# A minibinder against adenosylcobinamide kinase

The target was a bacterial adenosylcobinamide kinase.

Target sequence: MKLITGGAYQGKAETALKLFGIRKEDIISGEDCEFEEVLTAKCIRDYHRLVSRLMDTGADPVEFTKRLCRENSSCILIMNEIGCGIVPMERKERVYRENVGRCGCIIAAESDEVVRVICGIAHFLKGEGK

Starting binder sequence: MSKIDRLLEKEYEKAKEKLKDAVKDFSPLMLAEMRQNIENTFKEVRDLVNDHLAGEPNVEELIRQMFANFVEGNKQIAKPIKKKYGQ

Modelled complex:
Amino acid sequence: MKLITGGAYQGKAETALKLFGIRKEDIISGEDCEFEEVLTAKCIRDYHRLVSRLMDTGADPVEFTKRLCRENSSCILIMNEIGCGIVPMERKERVYRENVGRCGCIIAAESDEVVRVICGIAHFLKGEGK
Amino acid sequence: MSKIDRLLEKEYEKAKEKLKDAVKDFSPLMLAEMRQNIENTFKEVRDLVNDHLAGEPNVEELIRQMFANFVEGNKQIAKPIKKKYGQ
């Protein structure tokens, strides 16, 4: 399993194409895919959006993420690092940020490579790629 | 101040200038969030460069490339910030 993380619009998907030899058509979107599609996908982008969608259905995104790690252990996951806004956080937003963080930690623990992308430049936090 | 730090500051000022049009109609709250994102990203660029890229023979080209991506990325961030607070 591999994790690509970083701020919004840092070039994470482009970095995945370059580093891991996947094709653009191998990437499904966490914004609008079917939940079951992630269990067989090669690469999922915007996984933090999938976390939000899982919560909206009443599902536990942490348990879903553990299932994903068991059932699709070779997939590449792309997700944003979620920061705080300027406006005081609502309870729902705090829970969302907490879940994204927990899911990210679970994926990172199961990954042999963890890459952080900053303005198009890949920085390996875990693994041999750099 | 190192050559690399001077280049980082120069490119940062140029990038902020290029972003002025994207945020020209922003409210004070939108500007505050935009400024926070811009400053945080610059800090991460500077830290990455100084901690991990300073020894690369092409570091100046990497810096210029990063700031081109910085500008484009922040133009994209401006859109959802406008939606979030502009209603």

Every structure and every effect of a substitution described here was computed, not measured.

## The patch around the target's I118, C119 and I121

The first mutant carried M66→V in the binder's helix 3, where the methionine lay against the target's I118, C119 and I121. It ranked worse than the starting design. V66 reached only I121, suggesting that a short, branched side chain could not span this nonpolar patch as methionine had.

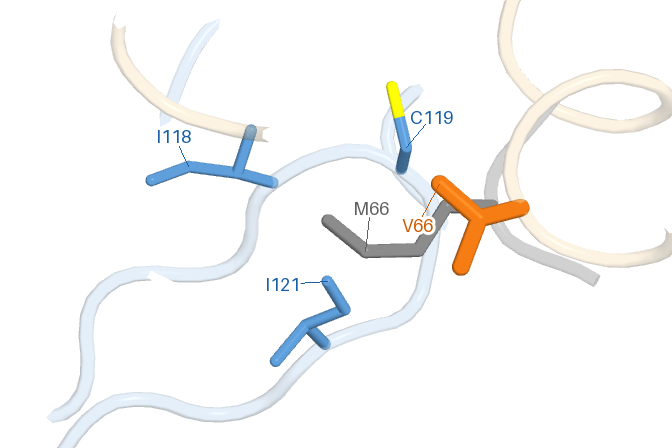
M66→V beside the target's I118, C119 and I121, with the old side chain gray, the new one orange and target residues blue. Here and below, any dashes link polar atoms that lie close in one sampled model; the description keeps to bonds found in a majority of the models.

The next mutant combined E44→N, V45→M and L48→F in helix 2 with N69→K in helix 3. E44 had formed a salt bridge with the target's R116 and touched I118, while L48 rested on I118, I121 and H123. V45 and N69 both met the target's C119, with N69 hydrogen-bonding to its backbone. Predicted affinity was lower. M45 and F48 kept their partners, but N44 only grazed R116 and I118, and K69 touched the target's Q10 and C119 without the hydrogen bond. Losing the salt bridge and the hydrogen bond was a plausible cause, though no substitution was tested alone.

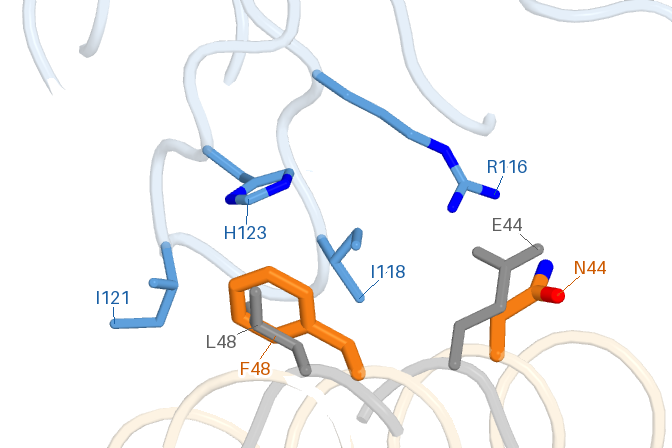
L48→F and E44→N with the target's R116, I118, I121 and H123.

## The Y9 loop and the face of helix 2

P80→A replaced a helix 3 proline that only brushed the target's Y9. The substitution was predicted to be beneficial, and this mutant became the best design so far. A80 touched Y9 just as lightly, so the contacts did not explain the gain. Proline lacks the backbone NH that a helix uses for hydrogen bonding, and alanine may have steadied this stretch.

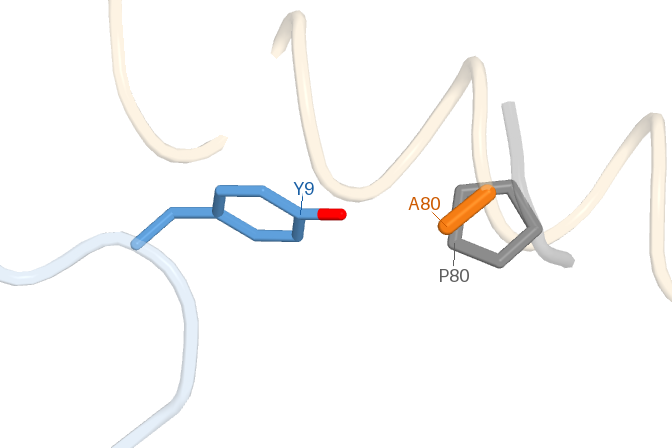
P80→A next to the target's Y9.

On that background, Q36→E, V45→E, L48→I and H52→R were made together along helix 2. Q36 had leaned on the target's I86, V45 on C119, and L48 on I118, I121 and H123, while H52 was hydrogen-bonded to H123. The mutant ranked far worse, and no reliable binding arrangement emerged. Burying a charge at position 45 could have been costly, but the other substitutions may have contributed as well.

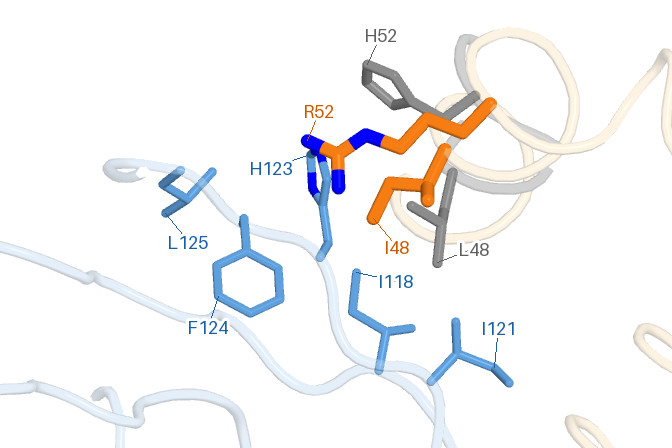
L48→I and H52→R, laid onto the earlier design's pose, near the target's I118, I121 and H123.

Another mutant brought together I38→E, E44→D, G55→P and Q76→N. Neither I38 in helix 2 nor G55 in the following loop had a lasting target contact. E44 paired with the target's R116 and touched I118, and Q76 in helix 3 lay against Y9. This set was predicted to be advantageous and joined A80 in the best design so far. D44 and N76 kept the same partners with shorter side chains, while E38 and P55 stayed out of the interface. Less flexible contact residues or a stiffer loop might have helped, but the gain could not be assigned to any one substitution.

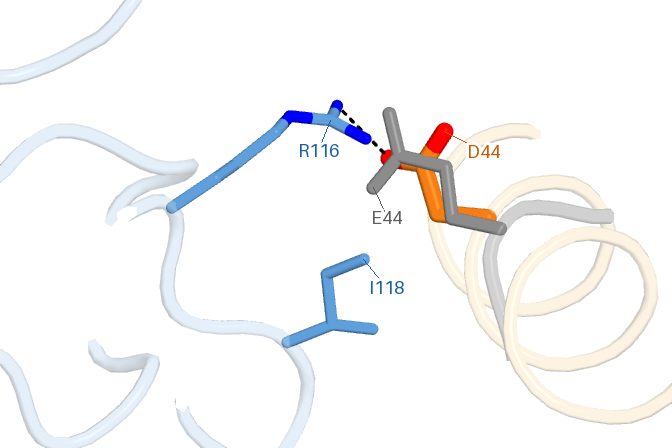
E44→D with the target's R116 and I118.

D21→E and A22→E, at helix 1 positions with no regular target contact, were then combined with Q36→M and T41→E in helix 2. Q36 had rested on the target's I86, and T41 had skimmed Q10 and C119. The ranking hardly moved, and the substitutions were not kept. M36 lay against the target's G85 instead, and E41 gained a hydrogen bond to Q10. A new hydrogen bond need not bring a net gain, since polar groups give up bonds to water to form it.

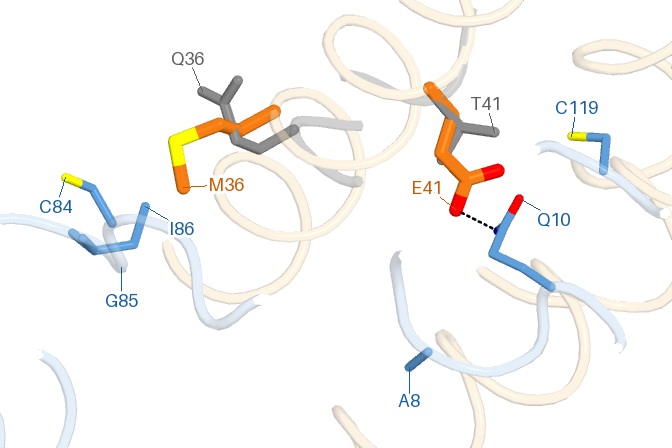
T41→E and Q36→M near the target's Q10, G85, I86 and C119.

## The R116 salt bridge and the margins of the site

The substitutions D44→E, L48→G, M66→K and G73→L spanned both contact helices. D44 had held the salt bridge to the target's R116, L48 had covered I118, I121 and H123, M66 now met C119 and I121, and G73 lay just within reach of Y9. Predicted affinity was much lower, and the binder could not be placed with confidence. Glutamate had worked at position 44 earlier, so suspicion fell more on removing the leucine side chain and putting a charge on the nonpolar patch. Leucine might also have been too bulky at position 73.

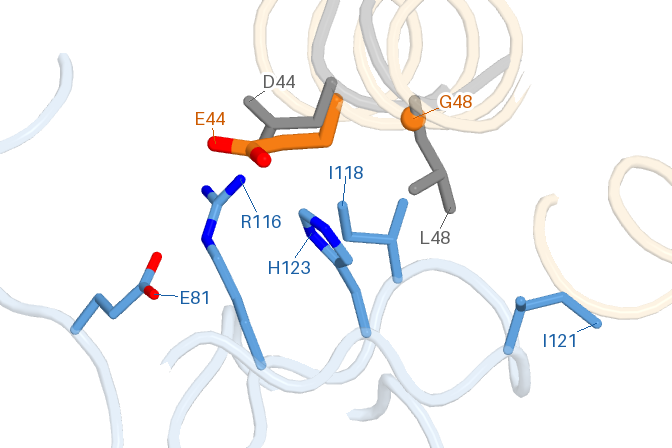
D44→E and L48→G, overlaid on the earlier design's pose, with the target's E81, R116, I118, I121 and H123.

D44→E appeared again with N40→D, L53→H and A80→F. Apart from D44, which paired with the target's R116, these were marginal positions: N40 had no steady partner, L53 grazed I121, and A80 grazed Y9. The combination was predicted to be severely damaging. With no dependable model of the complex, the cause stayed uncertain. Added negative charge near the target's E81, or a bulky ring beside Y9, were both possibilities.

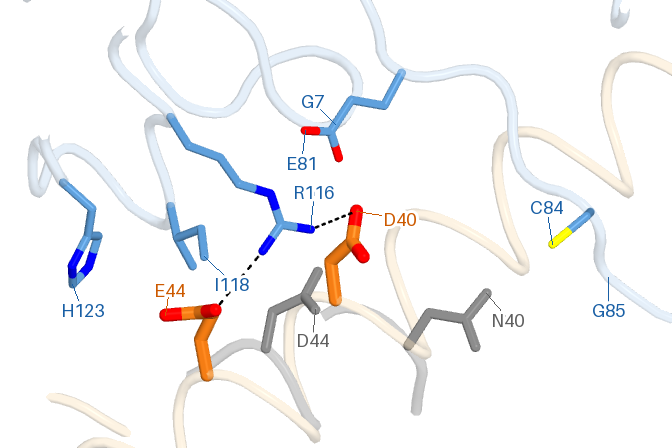
D44→E and N40→D near the target's E81, G85, R116 and I118.

M30→Q changed a helix 2 residue that made no consistent contact with the target. It was predicted to be neutral and was not carried forward. Q30 also stayed clear, which probably explained why swapping a nonpolar side chain for a polar one mattered so little.

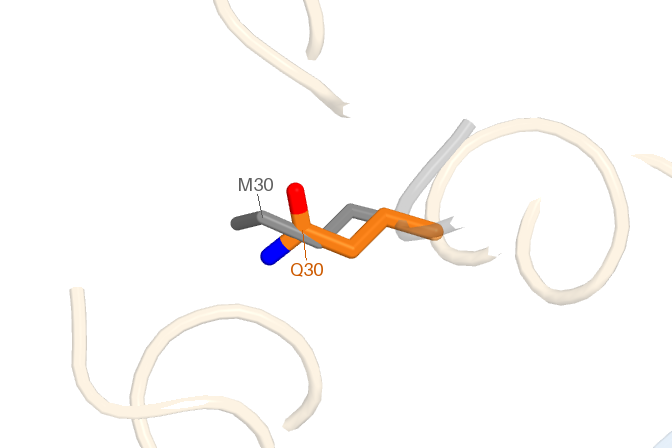
M30→Q, with no target residue close enough to be drawn.

A further mutant paired N40→M with N76→Y, I77→H and A80→D in helix 3. N40 had been free of steady contact, whereas N76 and I77 sat against the target's Y9 and A80 touched it lightly. This mutant ranked far below the best design so far, and its position on the target was unresolved. Enlarging residue 76 while making 77 and 80 more polar may have spoiled the surface on which the tyrosine ring rested.

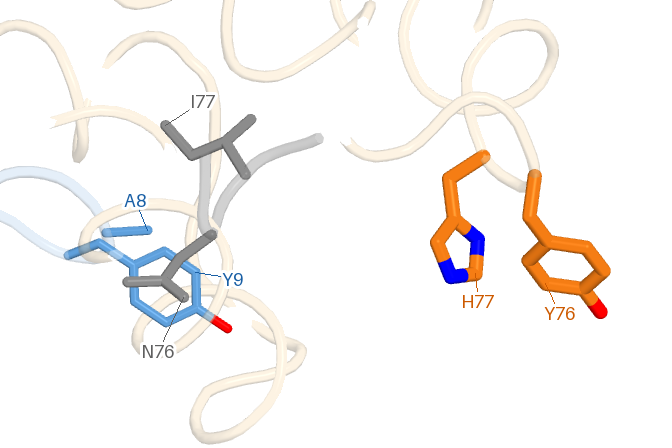
I77→H and N76→Y, placed on the earlier design's pose, beside the target's A8 and Y9.

L62→Y put an aromatic ring in helix 3 where leucine had only just reached the target's I121. The substitution was predicted to be tolerated, with no real gain, and L62 was retained. Y62 made fuller contact with I121. This edge of the site apparently had room for a larger residue but offered little reward for filling it.

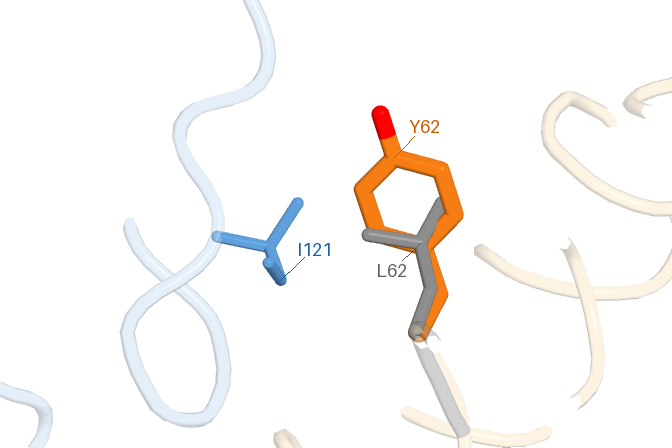
L62→Y beside the target's I121.

## Around C119 and H123, and away from the target

N40→S, L48→R, L53→W and N69→D were introduced together. N40 had no regular partner and L53 only brushed the target's I121, but L48 lay across I118, I121 and H123, and N69 hydrogen-bonded to the C119 backbone. The set was predicted to be strongly deleterious, leaving no credible bound arrangement. Arginine would have brought a charge onto the isoleucines, and aspartate lacks the amide NH₂ with which asparagine can donate a hydrogen bond. Either could have contributed, as could the bulk of tryptophan.

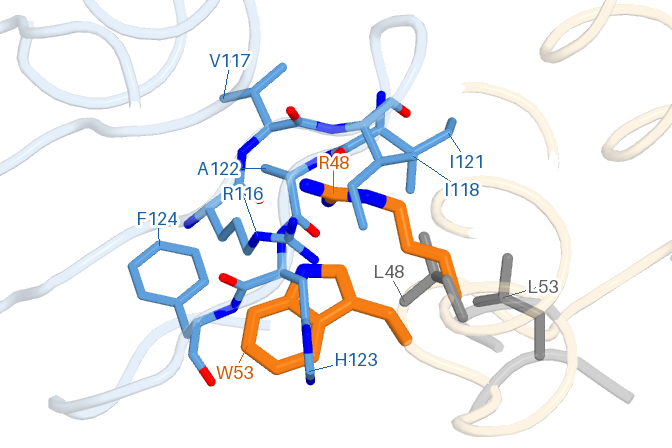
L48→R and L53→W, superimposed on the earlier design's pose, near the target's I118, I121 and H123.

N50→L altered a helix 2 position with no persistent target contact. Predicted affinity was essentially unchanged, so the best design so far kept N50. L50 found no partner either, and its added hydrophobicity presumably had nothing on the target to act on.

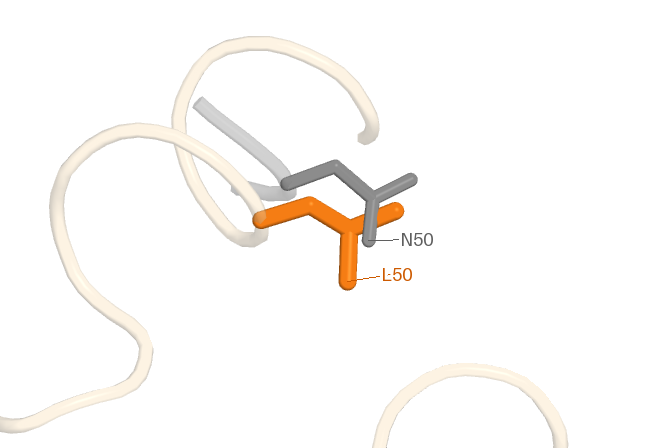
N50→L, which had no target residue near enough to show.

F70→I replaced the helix 3 phenylalanine that rested on the target's C119. This substitution alone made the design rank far worse, and the prediction no longer settled on a trustworthy complex. Hydrophobicity was evidently not enough. The broad, flat ring may have fitted against the cysteine, or supported the neighboring binder helix, in a way that branched isoleucine could not.

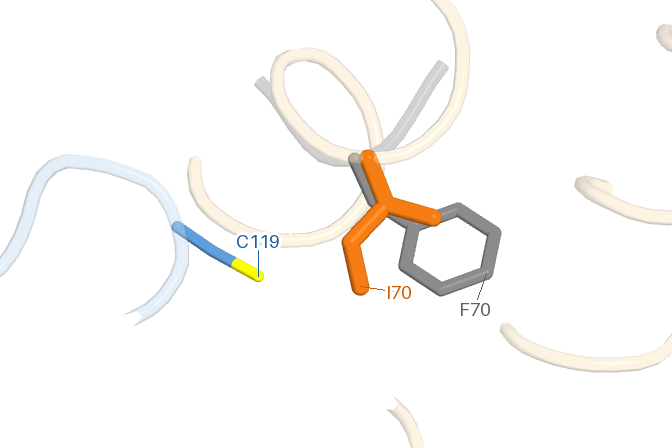
F70→I next to the target's C119.

Another mutant combined D44→E, V45→T, L48→N and F70→M. D44 had paired with the target's R116, V45 and F70 had flanked C119, and L48 had contacted I118, I121 and H123. Predicted affinity fell steeply, and no clear binding mode remained. Polar side chains at 45 and 48, together with loss of the ring at 70, probably eroded the nonpolar center of the interface.

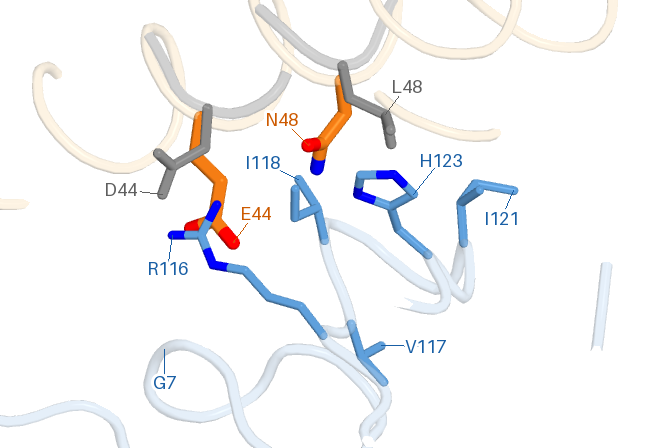
L48→N and D44→E, set onto the earlier design's pose, with the target's R116, I118, I121 and H123.

L48→E came with M66→L, F70→Y and N76→T. The original residues had touched the target's I118, I121 and H123 (L48), C119 and I121 (M66), C119 (F70) and Y9 (N76). Together the substitutions were predicted to be highly damaging, and the binder's placement became uncertain. A carboxylate against the isoleucines was a likely liability, though the subtler changes in helix 3 could not be cleared.

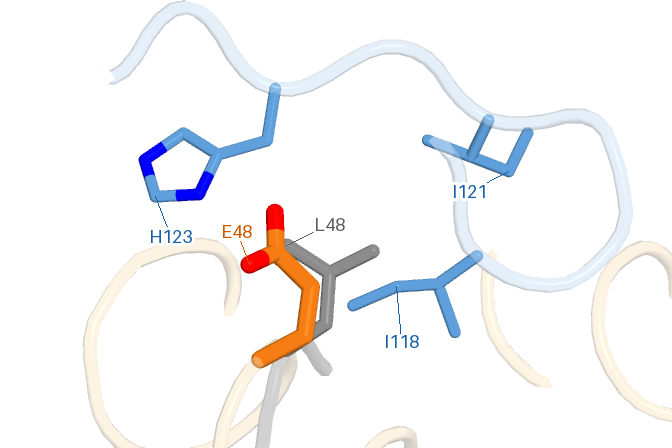
L48→E with the target's I118, I121 and H123.

E13→A removed a charge from helix 1, at a position with no stable target contact. The mutant ranked about level with the best design so far and was not adopted. A13 likewise had no partner, consistent with helix 1 serving mainly as scaffold.

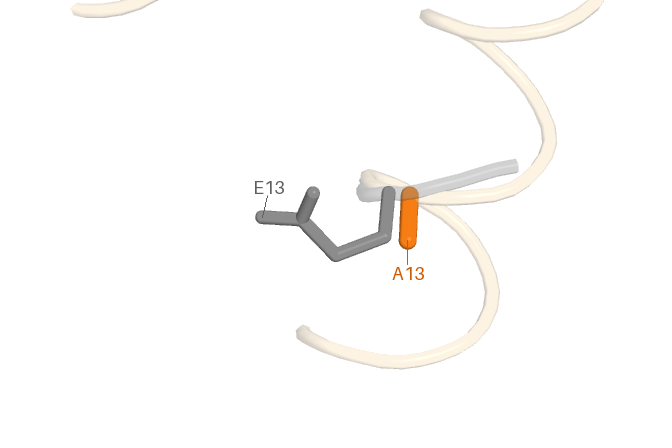
E13→A, with no target residue within drawing range.

L48→K, H52→D, L62→I and F70→Y were also tried as a group. L48 had lain on the target's I118, I121 and H123, H52 against H123, L62 at the fringe of I121, and F70 on C119. The mutant ranked much worse and gave no convincing complex. Lysine probably suited the nonpolar patch no better than glutamate. Both mutants also carried Y70, however, so the charge at 48 could not be separated from the added hydroxyl at 70.

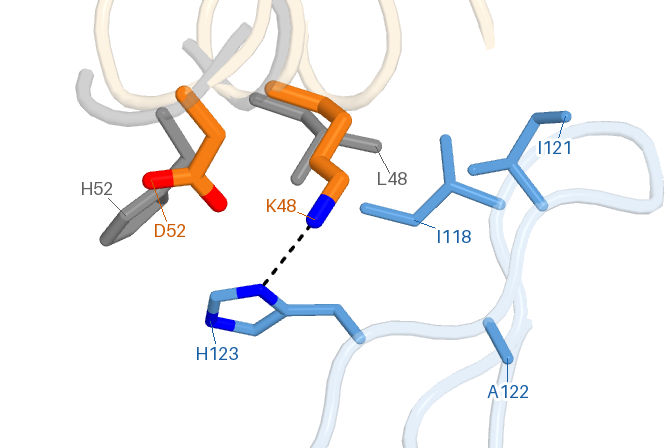
L48→K and H52→D near the target's I118, I121, A122 and H123.

## The interface as a whole

The best design overall carried P80→A together with I38→E, E44→D, G55→P and Q76→N. It ranked far better than the starting design, and its interface was predicted with confidence.

Final binder sequence: MSKIDRLLEKEYEKAKEKLKDAVKDFSPLMLAEMRQNEENTFKDVRDLVNDHLAPEPNVEELIRQMFANFVEGNKNIAKAIKKKYGQ

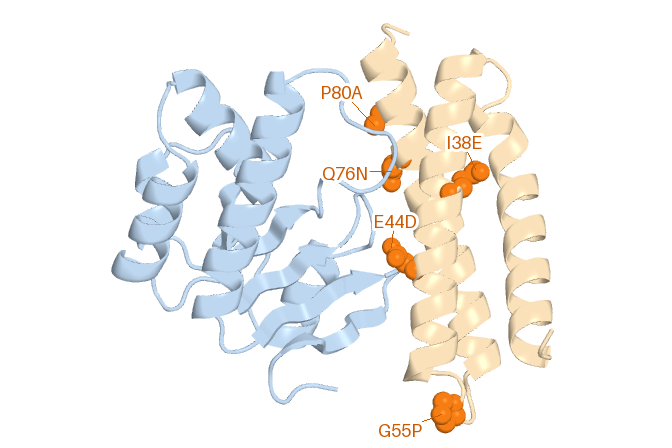
The final complex, with the target pale blue, the binder pale orange and the side chains that differ from the start as orange spheres.

The predictions favored a nonpolar binder surface over the target's I118, C119 and I121, built from V45, L48, M66 and F70. The clearest evidence was for phenylalanine at 70 and the long methionine at 66, since a branched replacement at either ranked worse by itself. Every mutant that changed V45 or L48 also ranked worse, although always with other substitutions present.

Around that center, the favored designs had an acidic residue at 44 for the target's R116, an asparagine at 69 for the C119 backbone, and a histidine at 52 against H123. In the best design, N76 and I77 met the target's Y9, and Q36 rested on I86. Alanine was preferred to proline at 80, while single substitutions at binder positions 13, 30, 50 and 62 made little difference.

The predictions argued against replacing F70 or shortening M66 and, less directly, against putting charged or polar residues on the nonpolar patch, giving up the salt bridge or backbone hydrogen bond, and placing bulky or charged residues beside the target's Y9.